The binder, an antibody Fv, covers a face of the target built largely from neighboring strands, with loops at the edges and a short helical stretch to one side. Greasy and aromatic side chains sit at several points across it. A run of lysines and an arginine makes one part strongly positive, while a nearby loop carries acidic residues. The target is a DUF4430 domain-containing protein from Entelegynae, a large group of spiders, and the sequence used may be only one domain of it. Every structure and every outcome described here was computed, not measured, and could be wrong.

Target sequence: MRVQYSLNIGDEKDIVHTIFLRVPGNITVFEVMQLAQDADAKYKFQGKKMREQLLIYDIAGITNDFEDGKFWLLYVGKDAESMRYTNESPDKIALQDGTHIVMWYKKAHI

Starting design, heavy chain then light chain: VH: EVKLEESGGGLVQPGGSMKLSCVASRFMSKLPWFNWVRQSPEKGLEWVAQIMVTPYSVATHYAESVKGRFTISRDDSKSSVYLQMNNLRAEDTGIYYCTGTNYANWGQGTLVTVSA VL: DIVMTQAAPSVPVTPGESVSISCRSSKSLDEKYEDLSLYWFLQRPGQSPQLLIYRISKRFSGVPDRFSGSGSGTAFTLRISRVEAEDVGVYYCMQDYDDKITFGAGTKLELK

Structure prediction before any mutation:
Amino acid sequence: MRVQYSLNIGDEKDIVHTIFLRVPGNITVFEVMQLAQDADAKYKFQGKKMREQLLIYDIAGITNDFEDGKFWLLYVGKDAESMRYTNESPDKIALQDGTHIVMWYKKAHI
Amino acid sequence: EVKLEESGGGLVQPGGSMKLSCVASRFMSKLPWFNWVRQSPEKGLEWVAQIMVTPYSVATHYAESVKGRFTISRDDSKSSVYLQMNNLRAEDTGIYYCTGTNYANWGQGTLVTVSA
Amino acid sequence: DIVMTQAAPSVPVTPGESVSISCRSSKSLDEKYEDLSLYWFLQRPGQSPQLLIYRISKRFSGVPDRFSGSGSGTAFTLRISRVEAEDVGVYYCMQDYDDKITFGAGTKLELK
Repeated sequence: MRVQYSLNIGDEKDIVHTIFLRVPGNITVFEVMQLAQDADAKYKFQGKKMREQLLIYDIAGITNDFEDGKFWLLYVGKDAESMRYTNESPDKIALQDGTHIVMWYKKAHI
Repeated sequence: EVKLEESGGGLVQPGGSMKLSCVASRFMSKLPWFNWVRQSPEKGLEWVAQIMVTPYSVATHYAESVKGRFTISRDDSKSSVYLQMNNLRAEDTGIYYCTGTNYANWGQGTLVTVSA
Repeated sequence: DIVMTQAAPSVPVTPGESVSISCRSSKSLDEKYEDLSLYWFLQRPGQSPQLLIYRISKRFSGVPDRFSGSGSGTAFTLRISRVEAEDVGVYYCMQDYDDKITFGAGTKLELK
């Protein structure tokens, strides 16, 4: 299965990193994130597994900041026009061949 | 570097109440979780309570031995985490540590003694 | 609850020796999440616990490279090569996989 995983940093996409992976079938966004960090240190992340959700709070040394309202937000789609924000836990989102995954550090209304 | 400092411990009678404070030196808004951990000779290190901030909520979790009696809270404007302890028992005696995200920082501890 | 067991309450050591400290969980940590969930601490006499190892094998900033962690499933190991006098203290493993955190009872490293 082929997937694309990108990091977008800043409201205007000031920095963008992209990695292309061949991954096993029947894996989640979280497992792609694990494979990416093993392949390239730019994708290193910190997370916390709670009973109901998996929180990703740091990627590439950039940490969620709830006072500033800046968070790593997850988008999934098949191309640029189909990208959609999701609040689903990354370990619960199954992927299809050719899926694009974006983690975007930006201001959010939360 | 984040530094943590606990305060508010002391001597209290069984059934009494006490509030512990933990002051973070800076950057508390970048620390998504804090824990209280206590230590006694009988039980060693024992987790007490956690407060976790997510984009959508603030979640708290408690050890079964303290559930219903203890409340963890945070006040980011004061760079502080608190532990409100009610209906204290002798087995709550110990050194109480505050520890932050990834358990990277620990305070020096504050002693709580519950004795008649 | 997951019980963390450190079978050896103490380990005597001569400076310069290498030692291993074992930790077992009462259940297998889920393979997908165990990397996030396993920690080692040192508590020196009169001090607070300090982080040595997180994510099973990653050394915390400032921790000497003679400390290493490994393991999977139910069995985890802290290895200390070339033990120094400053390594004396109690070593704890801990897991935070679930919403509940549990520590091992500790293993005291003592000089012979």

Residues are numbered sequentially along each chain. In the starting model, heavy-chain Ser29 and Lys30 faced the target's acidic Asp65, and heavy-chain Trp33 lay across target Lys48 and Tyr57. Light-chain Tyr33 sat among target Phe30, Lys49 and Asp91, while light-chain Asp96, Asp98 and Asp99 faced target Lys48 and Arg51. Each mutant was built from the best design so far and replaced it only if it ranked better.

The first mutant had asparagine in place of heavy-chain Lys30 and tyrosine in place of light-chain Lys32. Next to the best design so far, it was predicted to bind the target far worse, so the starting design stayed in place. Heavy-chain Lys30 had rested against target Asp65, and light-chain Lys32 had made a hydrogen bond through its backbone to target Gln34. The mutant could not be placed reliably on the target, so there were no new contacts to compare. Losing a positive charge beside Asp65 may have contributed, though the two replacements were not separated.

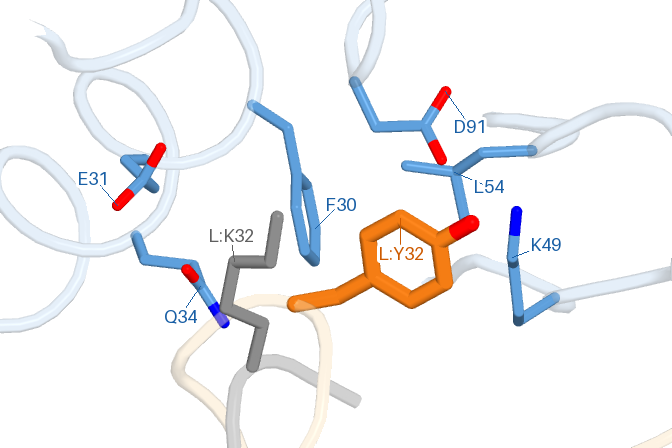
Tyrosine in place of light-chain Lys32, laid onto the earlier design's pose, with the old side chain gray, the new one orange and target residues including Phe30, Gln34 and Asp91 blue. In every panel, a dashed line is a polar contact in that particular model; the text counts only contacts that most of the models share.

The second mutant carried alanine in place of heavy-chain Ser29 and serine in place of light-chain Tyr33. With these replacements, the overall complex was modelled as far more loosely bound, and the best design was unchanged. Ser29 had hydrogen-bonded to target Asp65 and touched Glu67. Tyr33 had lain against target Phe30, Lys49 and Asp91, with a hydrogen bond to Asp91. Again the model gave no dependable placement. Serine is much smaller than tyrosine and has no ring, so it probably could not fill the same space.

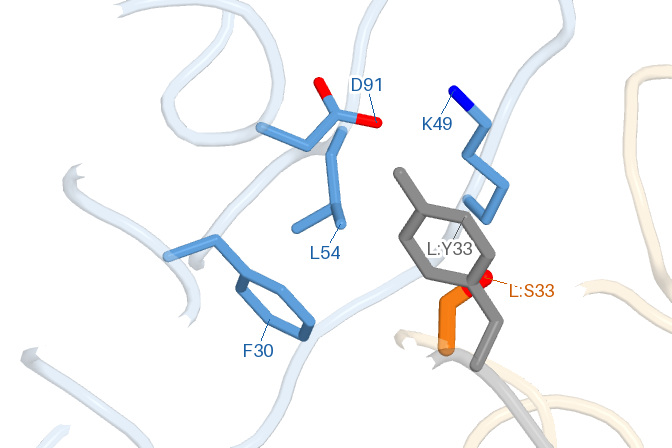
Serine in place of light-chain Tyr33, near target Phe30, Lys49, Leu54 and Asp91.

The third mutant put isoleucine in place of light-chain Tyr54 and proline in place of light-chain Arg55. Between it and the best design so far, predicted binding was about a tie, and the earlier design was kept. Tyr54 had only grazed target Gln46, and isoleucine held no steady contact. Arg55 had hydrogen-bonded to the backbone of target Phe45, a link proline lost. Light-chain Asp96 also lost its backbone hydrogen bond to target Lys48, while light-chain Lys32 gained contact with Phe30. The lost contacts may have mattered little, or the gain may have offset them; the model cannot say which.

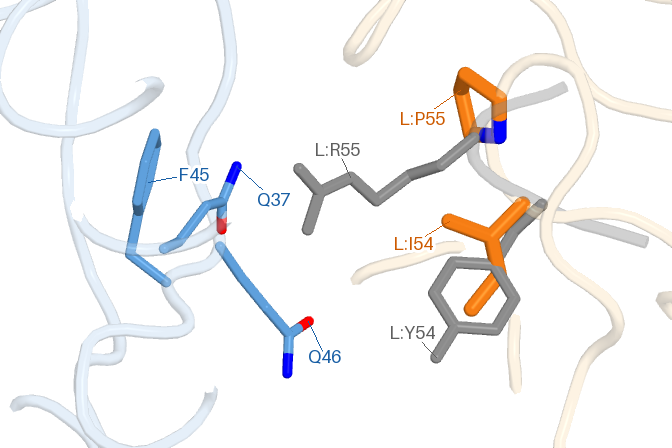
Isoleucine in place of light-chain Tyr54 and proline in place of light-chain Arg55, near target Gln37, Phe45 and Gln46.

The fourth mutant had isoleucine in place of heavy-chain Tyr56 and tryptophan in place of light-chain Asp99. Next to the best design so far, it was predicted to bind the target worse, and it was not carried forward. Tyr56 had hydrogen-bonded to target Tyr85 and leaned on Asn87; isoleucine only brushed both. Asp99 had hydrogen-bonded to the backbone of target Arg51 and lain against that residue, whereas tryptophan scarcely met it. Heavy-chain Pro55 did gain contact with target Leu73. Both replacements removed polar groups from places where they had been in use, which may explain the drop.

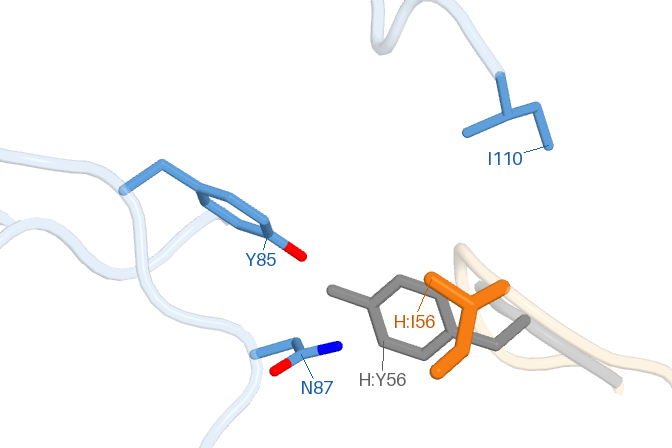
Isoleucine in place of heavy-chain Tyr56, near target Tyr85, Asn87 and Ile110.

The fifth mutant changed two light-chain acids, with asparagine in place of Asp96 and serine in place of Asp98. With both replacements, the overall complex was modelled as far more loosely bound, so the starting design still stood. Asp96 had formed a salt bridge with target Lys48, along with a backbone hydrogen bond to it, and Asp98 had formed a salt bridge with target Arg51. No reliable placement came out for the mutant. The likely reason is charge: neither asparagine nor serine can offer a negative partner to these basic residues.

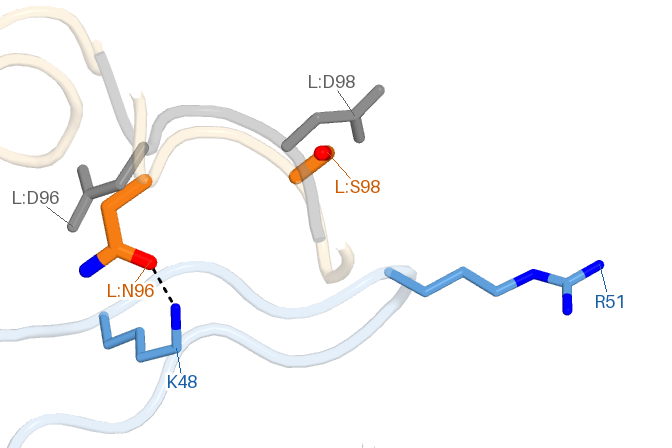
Asparagine in place of light-chain Asp96 and serine in place of light-chain Asp98, near target Lys48 and Arg51.

The sixth mutant had glutamine in place of light-chain Tyr33 and methionine in place of light-chain Asp99. Set against the best design so far, the predicted binding advantage lay heavily with the earlier design, which was retained. The contacts at stake were Tyr33 with target Phe30, Lys49 and Asp91, and Asp99 with Arg51. The model found no trustworthy arrangement to replace them. Glutamine lacks an aromatic ring and methionine lacks a charge, so either change could have hurt.

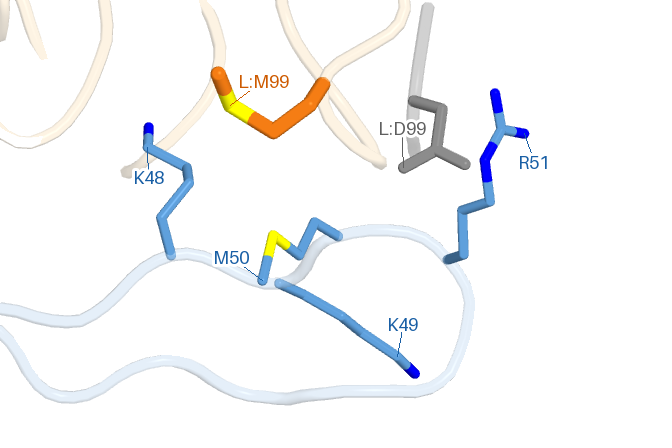
Methionine in place of light-chain Asp99, near target Lys48, Lys49, Met50 and Arg51.

The seventh mutant had glutamine in place of heavy-chain Leu31 and arginine in place of heavy-chain Asn102. Next to the best design so far, it was predicted to bind the target better, and it became the new best. Position 31 had no steady target contact before or after. Asn102 had hydrogen-bonded to target Gln46; arginine kept that bond and also lay against the residue, perhaps because it is longer. The salt bridge between light-chain Asp96 and target Lys48 disappeared from the model. The contacts point toward Arg102, but the two replacements were never tested apart.

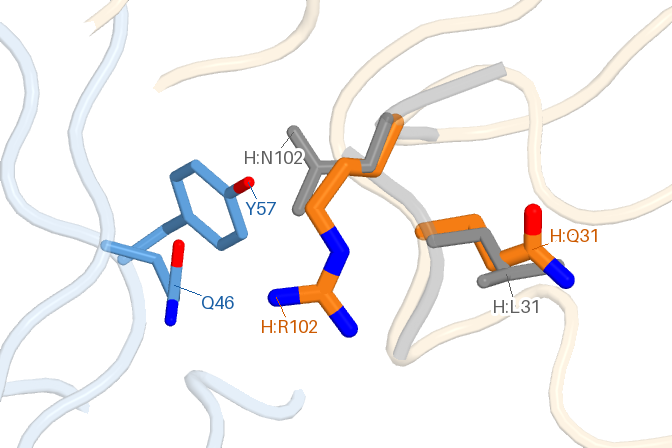
Glutamine in place of heavy-chain Leu31 and arginine in place of heavy-chain Asn102, near target Gln46 and Tyr57.

The eighth mutant, built on that design, had threonine in place of heavy-chain Ser29 and asparagine in place of light-chain Asp96. With these replacements, the overall complex was modelled as far more loosely bound, and the best design did not change. Yet Thr29 kept serine's contacts with target Asp65, Phe66 and Glu67, and Asn96 kept its backbone hydrogen bond to Lys48 and its contact with it. Light-chain Asp99 lost its contact with Arg51, while heavy-chain Pro32 and Met52 gained contacts with target Thr63 and Leu55. These contacts do not explain so large a drop; the missing negative charge near Lys48 is one possibility.

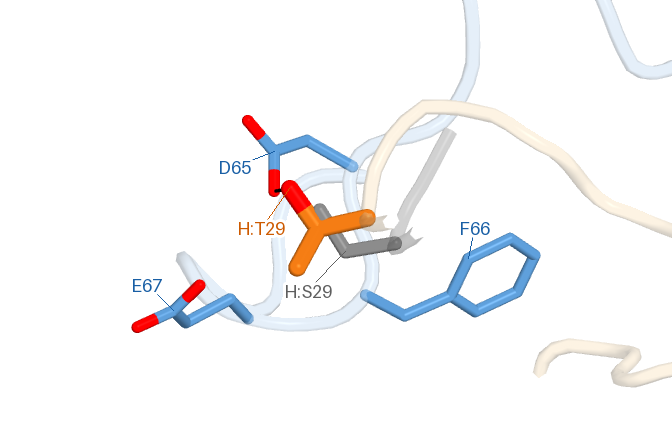
Threonine in place of heavy-chain Ser29, near target Asp65, Phe66 and Glu67.

The ninth mutant had glutamine in place of light-chain Leu36 and tyrosine in place of light-chain Asp98. Between it and the best design so far, the predicted advantage went by a wide margin to the latter, which was kept. Leu36 had rested on target Phe30 and Gly47; glutamine turned up against Lys48 and Lys49 instead, with a hydrogen bond to the backbone of Lys49. Asp98 had held a salt bridge with Arg51 and several hydrogen bonds, but Tyr98 only lay against Lys49. Light-chain Arg55 also lost its hydrogen bond to Phe45. The lost salt bridge probably mattered, although the leucine change may have too.

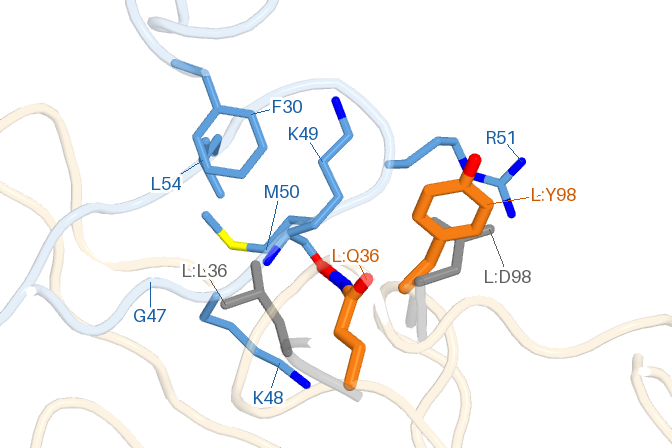
Glutamine in place of light-chain Leu36 and tyrosine in place of light-chain Asp98, near target Phe30, Gly47, Lys48, Lys49 and Arg51.

The tenth mutant had phenylalanine in place of heavy-chain Ser29 and isoleucine in place of light-chain Tyr33. Next to the best design so far, it was predicted to bind the target far worse, and it was set aside. Phe29 held no steady contact, so serine's links to target Asp65, Phe66 and Glu67 were gone. Ile33 still touched Phe30 and Lys49, and reached Leu54, but lost the hydrogen bond to Asp91. A new salt bridge between light-chain Lys32 and target Glu31 did not rescue the prediction. Both new side chains are nonpolar and could not replace the lost hydrogen bonds, a plausible cause.

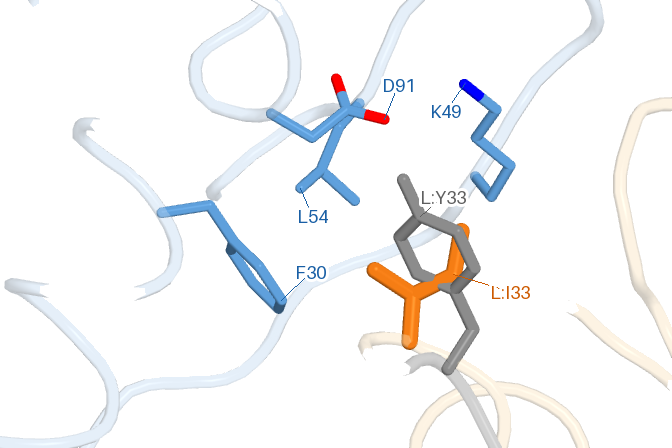
Isoleucine in place of light-chain Tyr33, near target Phe30, Lys49, Leu54 and Asp91.

The eleventh mutant had tryptophan in place of heavy-chain Met52 and serine in place of light-chain Asp98. With these replacements, the overall complex was modelled as far more loosely bound, leaving the best design as it was. Trp52 kept methionine's contacts with target Lys48 and Met50 and added Leu55. Ser98, by contrast, merely grazed Lys49, giving up aspartate's salt bridge with Arg51 and its hydrogen bonds. Light-chain Asp96 regained a salt bridge with Lys48. The loss of charge at position 98 is the more visible candidate, but the bulky tryptophan cannot be cleared.

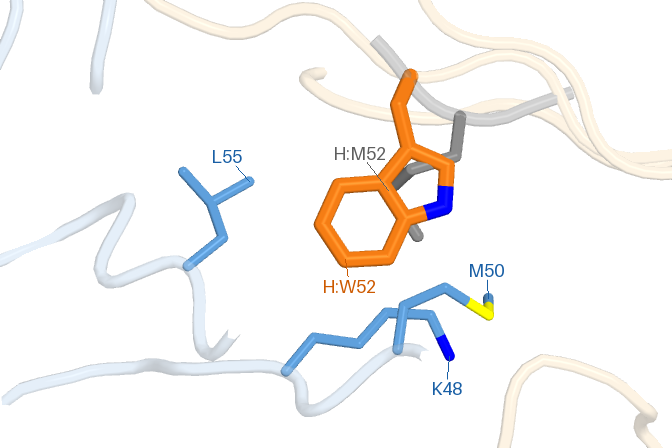
Tryptophan in place of heavy-chain Met52, near target Lys48, Met50 and Leu55.

The twelfth mutant had phenylalanine in place of heavy-chain Tyr56 and tryptophan in place of light-chain Tyr33. Compared with the best design so far, the predicted binding advantage was strongly on the side of the earlier design, and that design remained. Phe56 lay against target Tyr85, Asn87 and Ile110 but lost tyrosine's hydrogen bond to Tyr85. Trp33 still covered Phe30, Lys49 and Asp91, without the hydrogen bond to Asp91. Light-chain Asp98 and Asp99 also lost contacts with Arg51. Aromatic bulk was preserved at both positions, so the missing hydrogen bonds may be part of the reason.

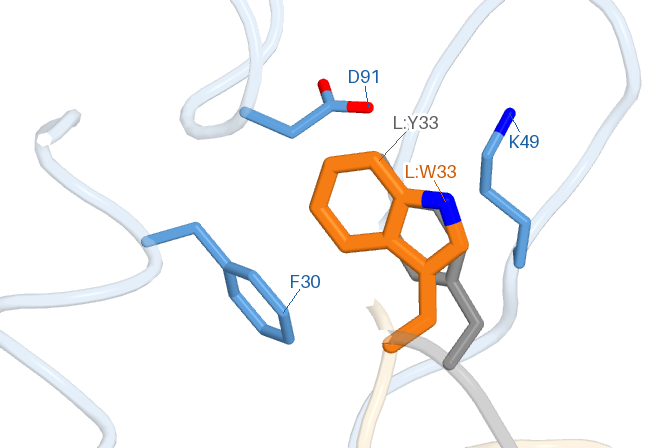
Tryptophan in place of light-chain Tyr33, near target Phe30, Lys49 and Asp91.

The thirteenth mutant had tyrosine in place of heavy-chain Arg102 and phenylalanine in place of light-chain Leu36. Next to the best design so far, it was predicted to bind the target far worse, and it went no further. Tyr102 touched target Gln46 and Tyr57 but lost arginine's hydrogen bond to Gln46. Phe36 kept Phe30 and Gly47 and added Phe45. Elsewhere, light-chain Asp99 lost its contacts with Arg51. Extra aromatic contact evidently did not compensate; the larger phenylalanine may have disturbed its surroundings, but the contacts do not settle it.

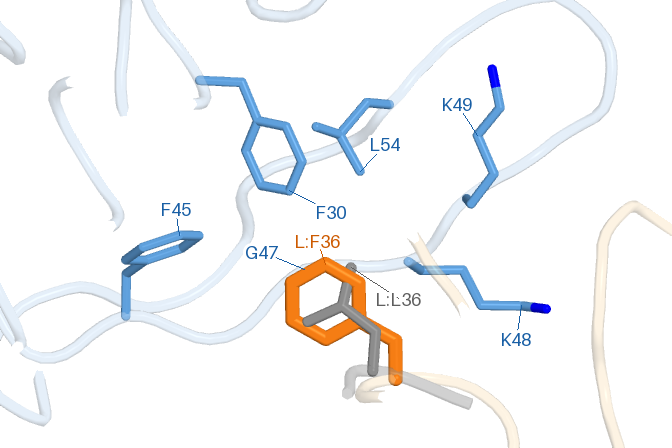
Phenylalanine in place of light-chain Leu36, near target Phe30, Phe45, Gly47 and Leu54.

The fourteenth mutant had phenylalanine in place of heavy-chain Trp33 and, again, tyrosine in place of heavy-chain Arg102. With both, the overall complex was modelled as far more loosely bound, and the best design held its place. Phe33 kept target Tyr57 but lost Lys48, as might be expected of a smaller ring. Tyr102 lay against Gln46 and Tyr57 and gained a hydrogen bond to target Asp58, while losing the one to Gln46. Light-chain Asp96 and Asp99 also lost contacts with Lys48 and Arg51. The share owed to each replacement is unknown.

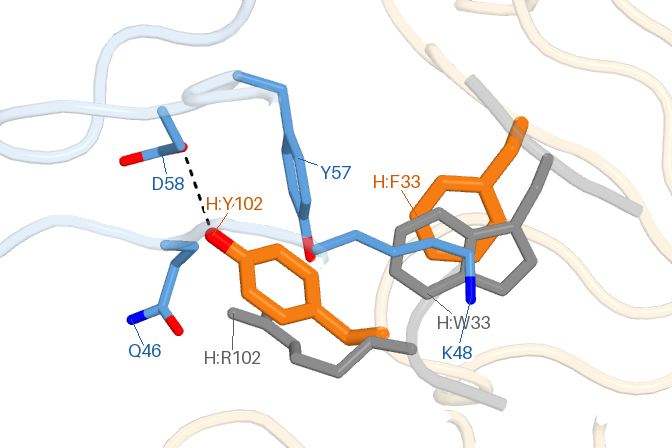
Phenylalanine in place of heavy-chain Trp33 and tyrosine in place of heavy-chain Arg102, near target Gln46, Lys48, Tyr57 and Asp58.

The fifteenth mutant had phenylalanine in place of heavy-chain Met28 and isoleucine in place of heavy-chain Met52. Measured against the best design so far, the predicted binding advantage went to the mutant, which took over as the best. Phe28 showed no steady target contact, as with methionine, and Ile52 kept the same contacts with target Lys48 and Met50. Light-chain Asp96 exchanged its other contacts with Lys48 for a salt bridge, and light-chain Asp99 gained contact with Met50. The replaced residues' own contacts do not explain the improvement; the salt bridge may have helped.

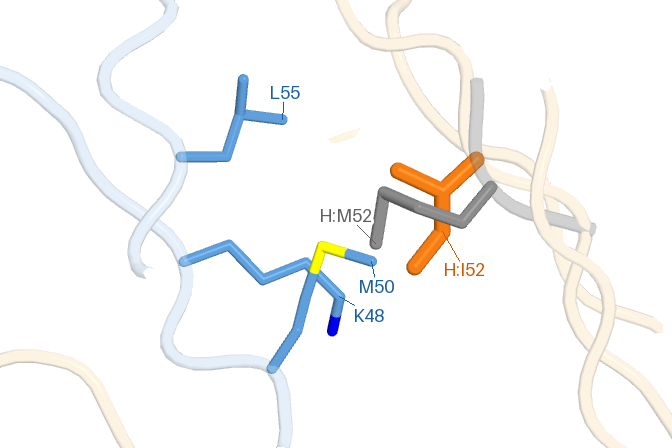
Isoleucine in place of heavy-chain Met52, near target Lys48, Met50 and Leu55.

The sixteenth mutant had threonine in place of heavy-chain Pro32 and threonine in place of light-chain Lys100. Next to the best design so far, it was predicted to bind the target better, and it became the new best. Thr32 kept proline's contact with target Tyr57, and Thr100, like the lysine before it, only skimmed Arg51. Heavy-chain Ile52 gained contact with Leu55. Removing a positive charge near Arg51 may have eased some repulsion, but the two replacements were not separated.

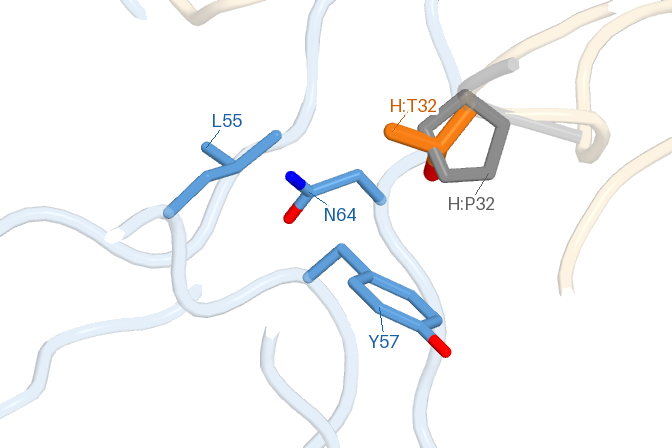
Threonine in place of heavy-chain Pro32, near target Leu55, Tyr57 and Asn64.

That sixteenth mutant was the overall best, and it was predicted to bind far better than the starting design. It differs at six positions: heavy-chain Phe28, Gln31, Thr32, Ile52 and Arg102, and light-chain Thr100.

Final design, heavy chain then light chain: VH: EVKLEESGGGLVQPGGSMKLSCVASRFFSKQTWFNWVRQSPEKGLEWVAQIIVTPYSVATHYAESVKGRFTISRDDSKSSVYLQMNNLRAEDTGIYYCTGTRYANWGQGTLVTVSA VL: DIVMTQAAPSVPVTPGESVSISCRSSKSLDEKYEDLSLYWFLQRPGQSPQLLIYRISKRFSGVPDRFSGSGSGTAFTLRISRVEAEDVGVYYCMQDYDDTITFGAGTKLELK

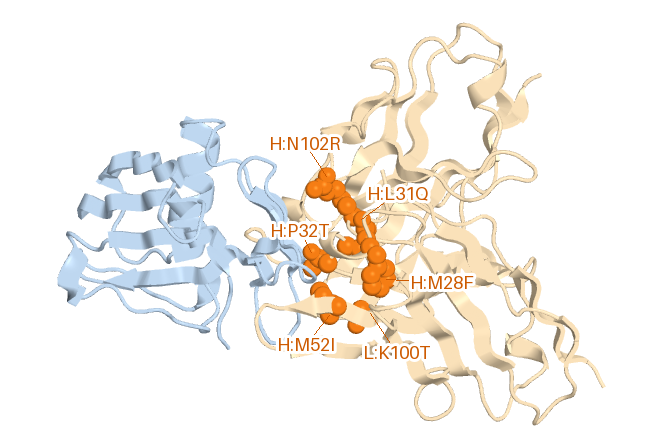
The whole final complex, with the target pale blue, the binder pale orange and the side chains that differ from the start shown as orange spheres.

What the predictions favor, above all, is negative charge from the light chain against the target's basic patch. Asp96, Asp98 and Asp99 face Lys48, Lys49 and Arg51, and every mutant that replaced one of them ranked worse, usually by a wide margin, though always with a second change. Light-chain Tyr33 looks equally important: it combines a ring against Phe30 and Lys49 with a hydrogen bond to Asp91. Serine, glutamine, isoleucine and tryptophan there all came with large predicted losses, again in company. Leucine is favored at light-chain position 36, where neither glutamine nor phenylalanine did well.

On the heavy chain, the predictions favor a small polar serine at position 29 and a positive lysine at position 30, both facing Asp65. They also favor tryptophan at 33 over Lys48 and Tyr57, a compact greasy residue such as isoleucine at 52 near Met50 and Leu55, and tyrosine at 56. Arginine suits position 102 beside Gln46, where tyrosine twice accompanied a large loss. Threonine is acceptable at heavy-chain 32 and light-chain 100, and the light-chain pair at 54 and 55 appears tolerant.

The things to avoid are neutral substitutes for the light-chain acids, loss of the hydrogen-bonding groups facing Asp65 and Asp91, and added aromatic bulk valued only for the extra contact it makes. Because every mutant changed two residues at once, these remain leanings for single positions, not proof.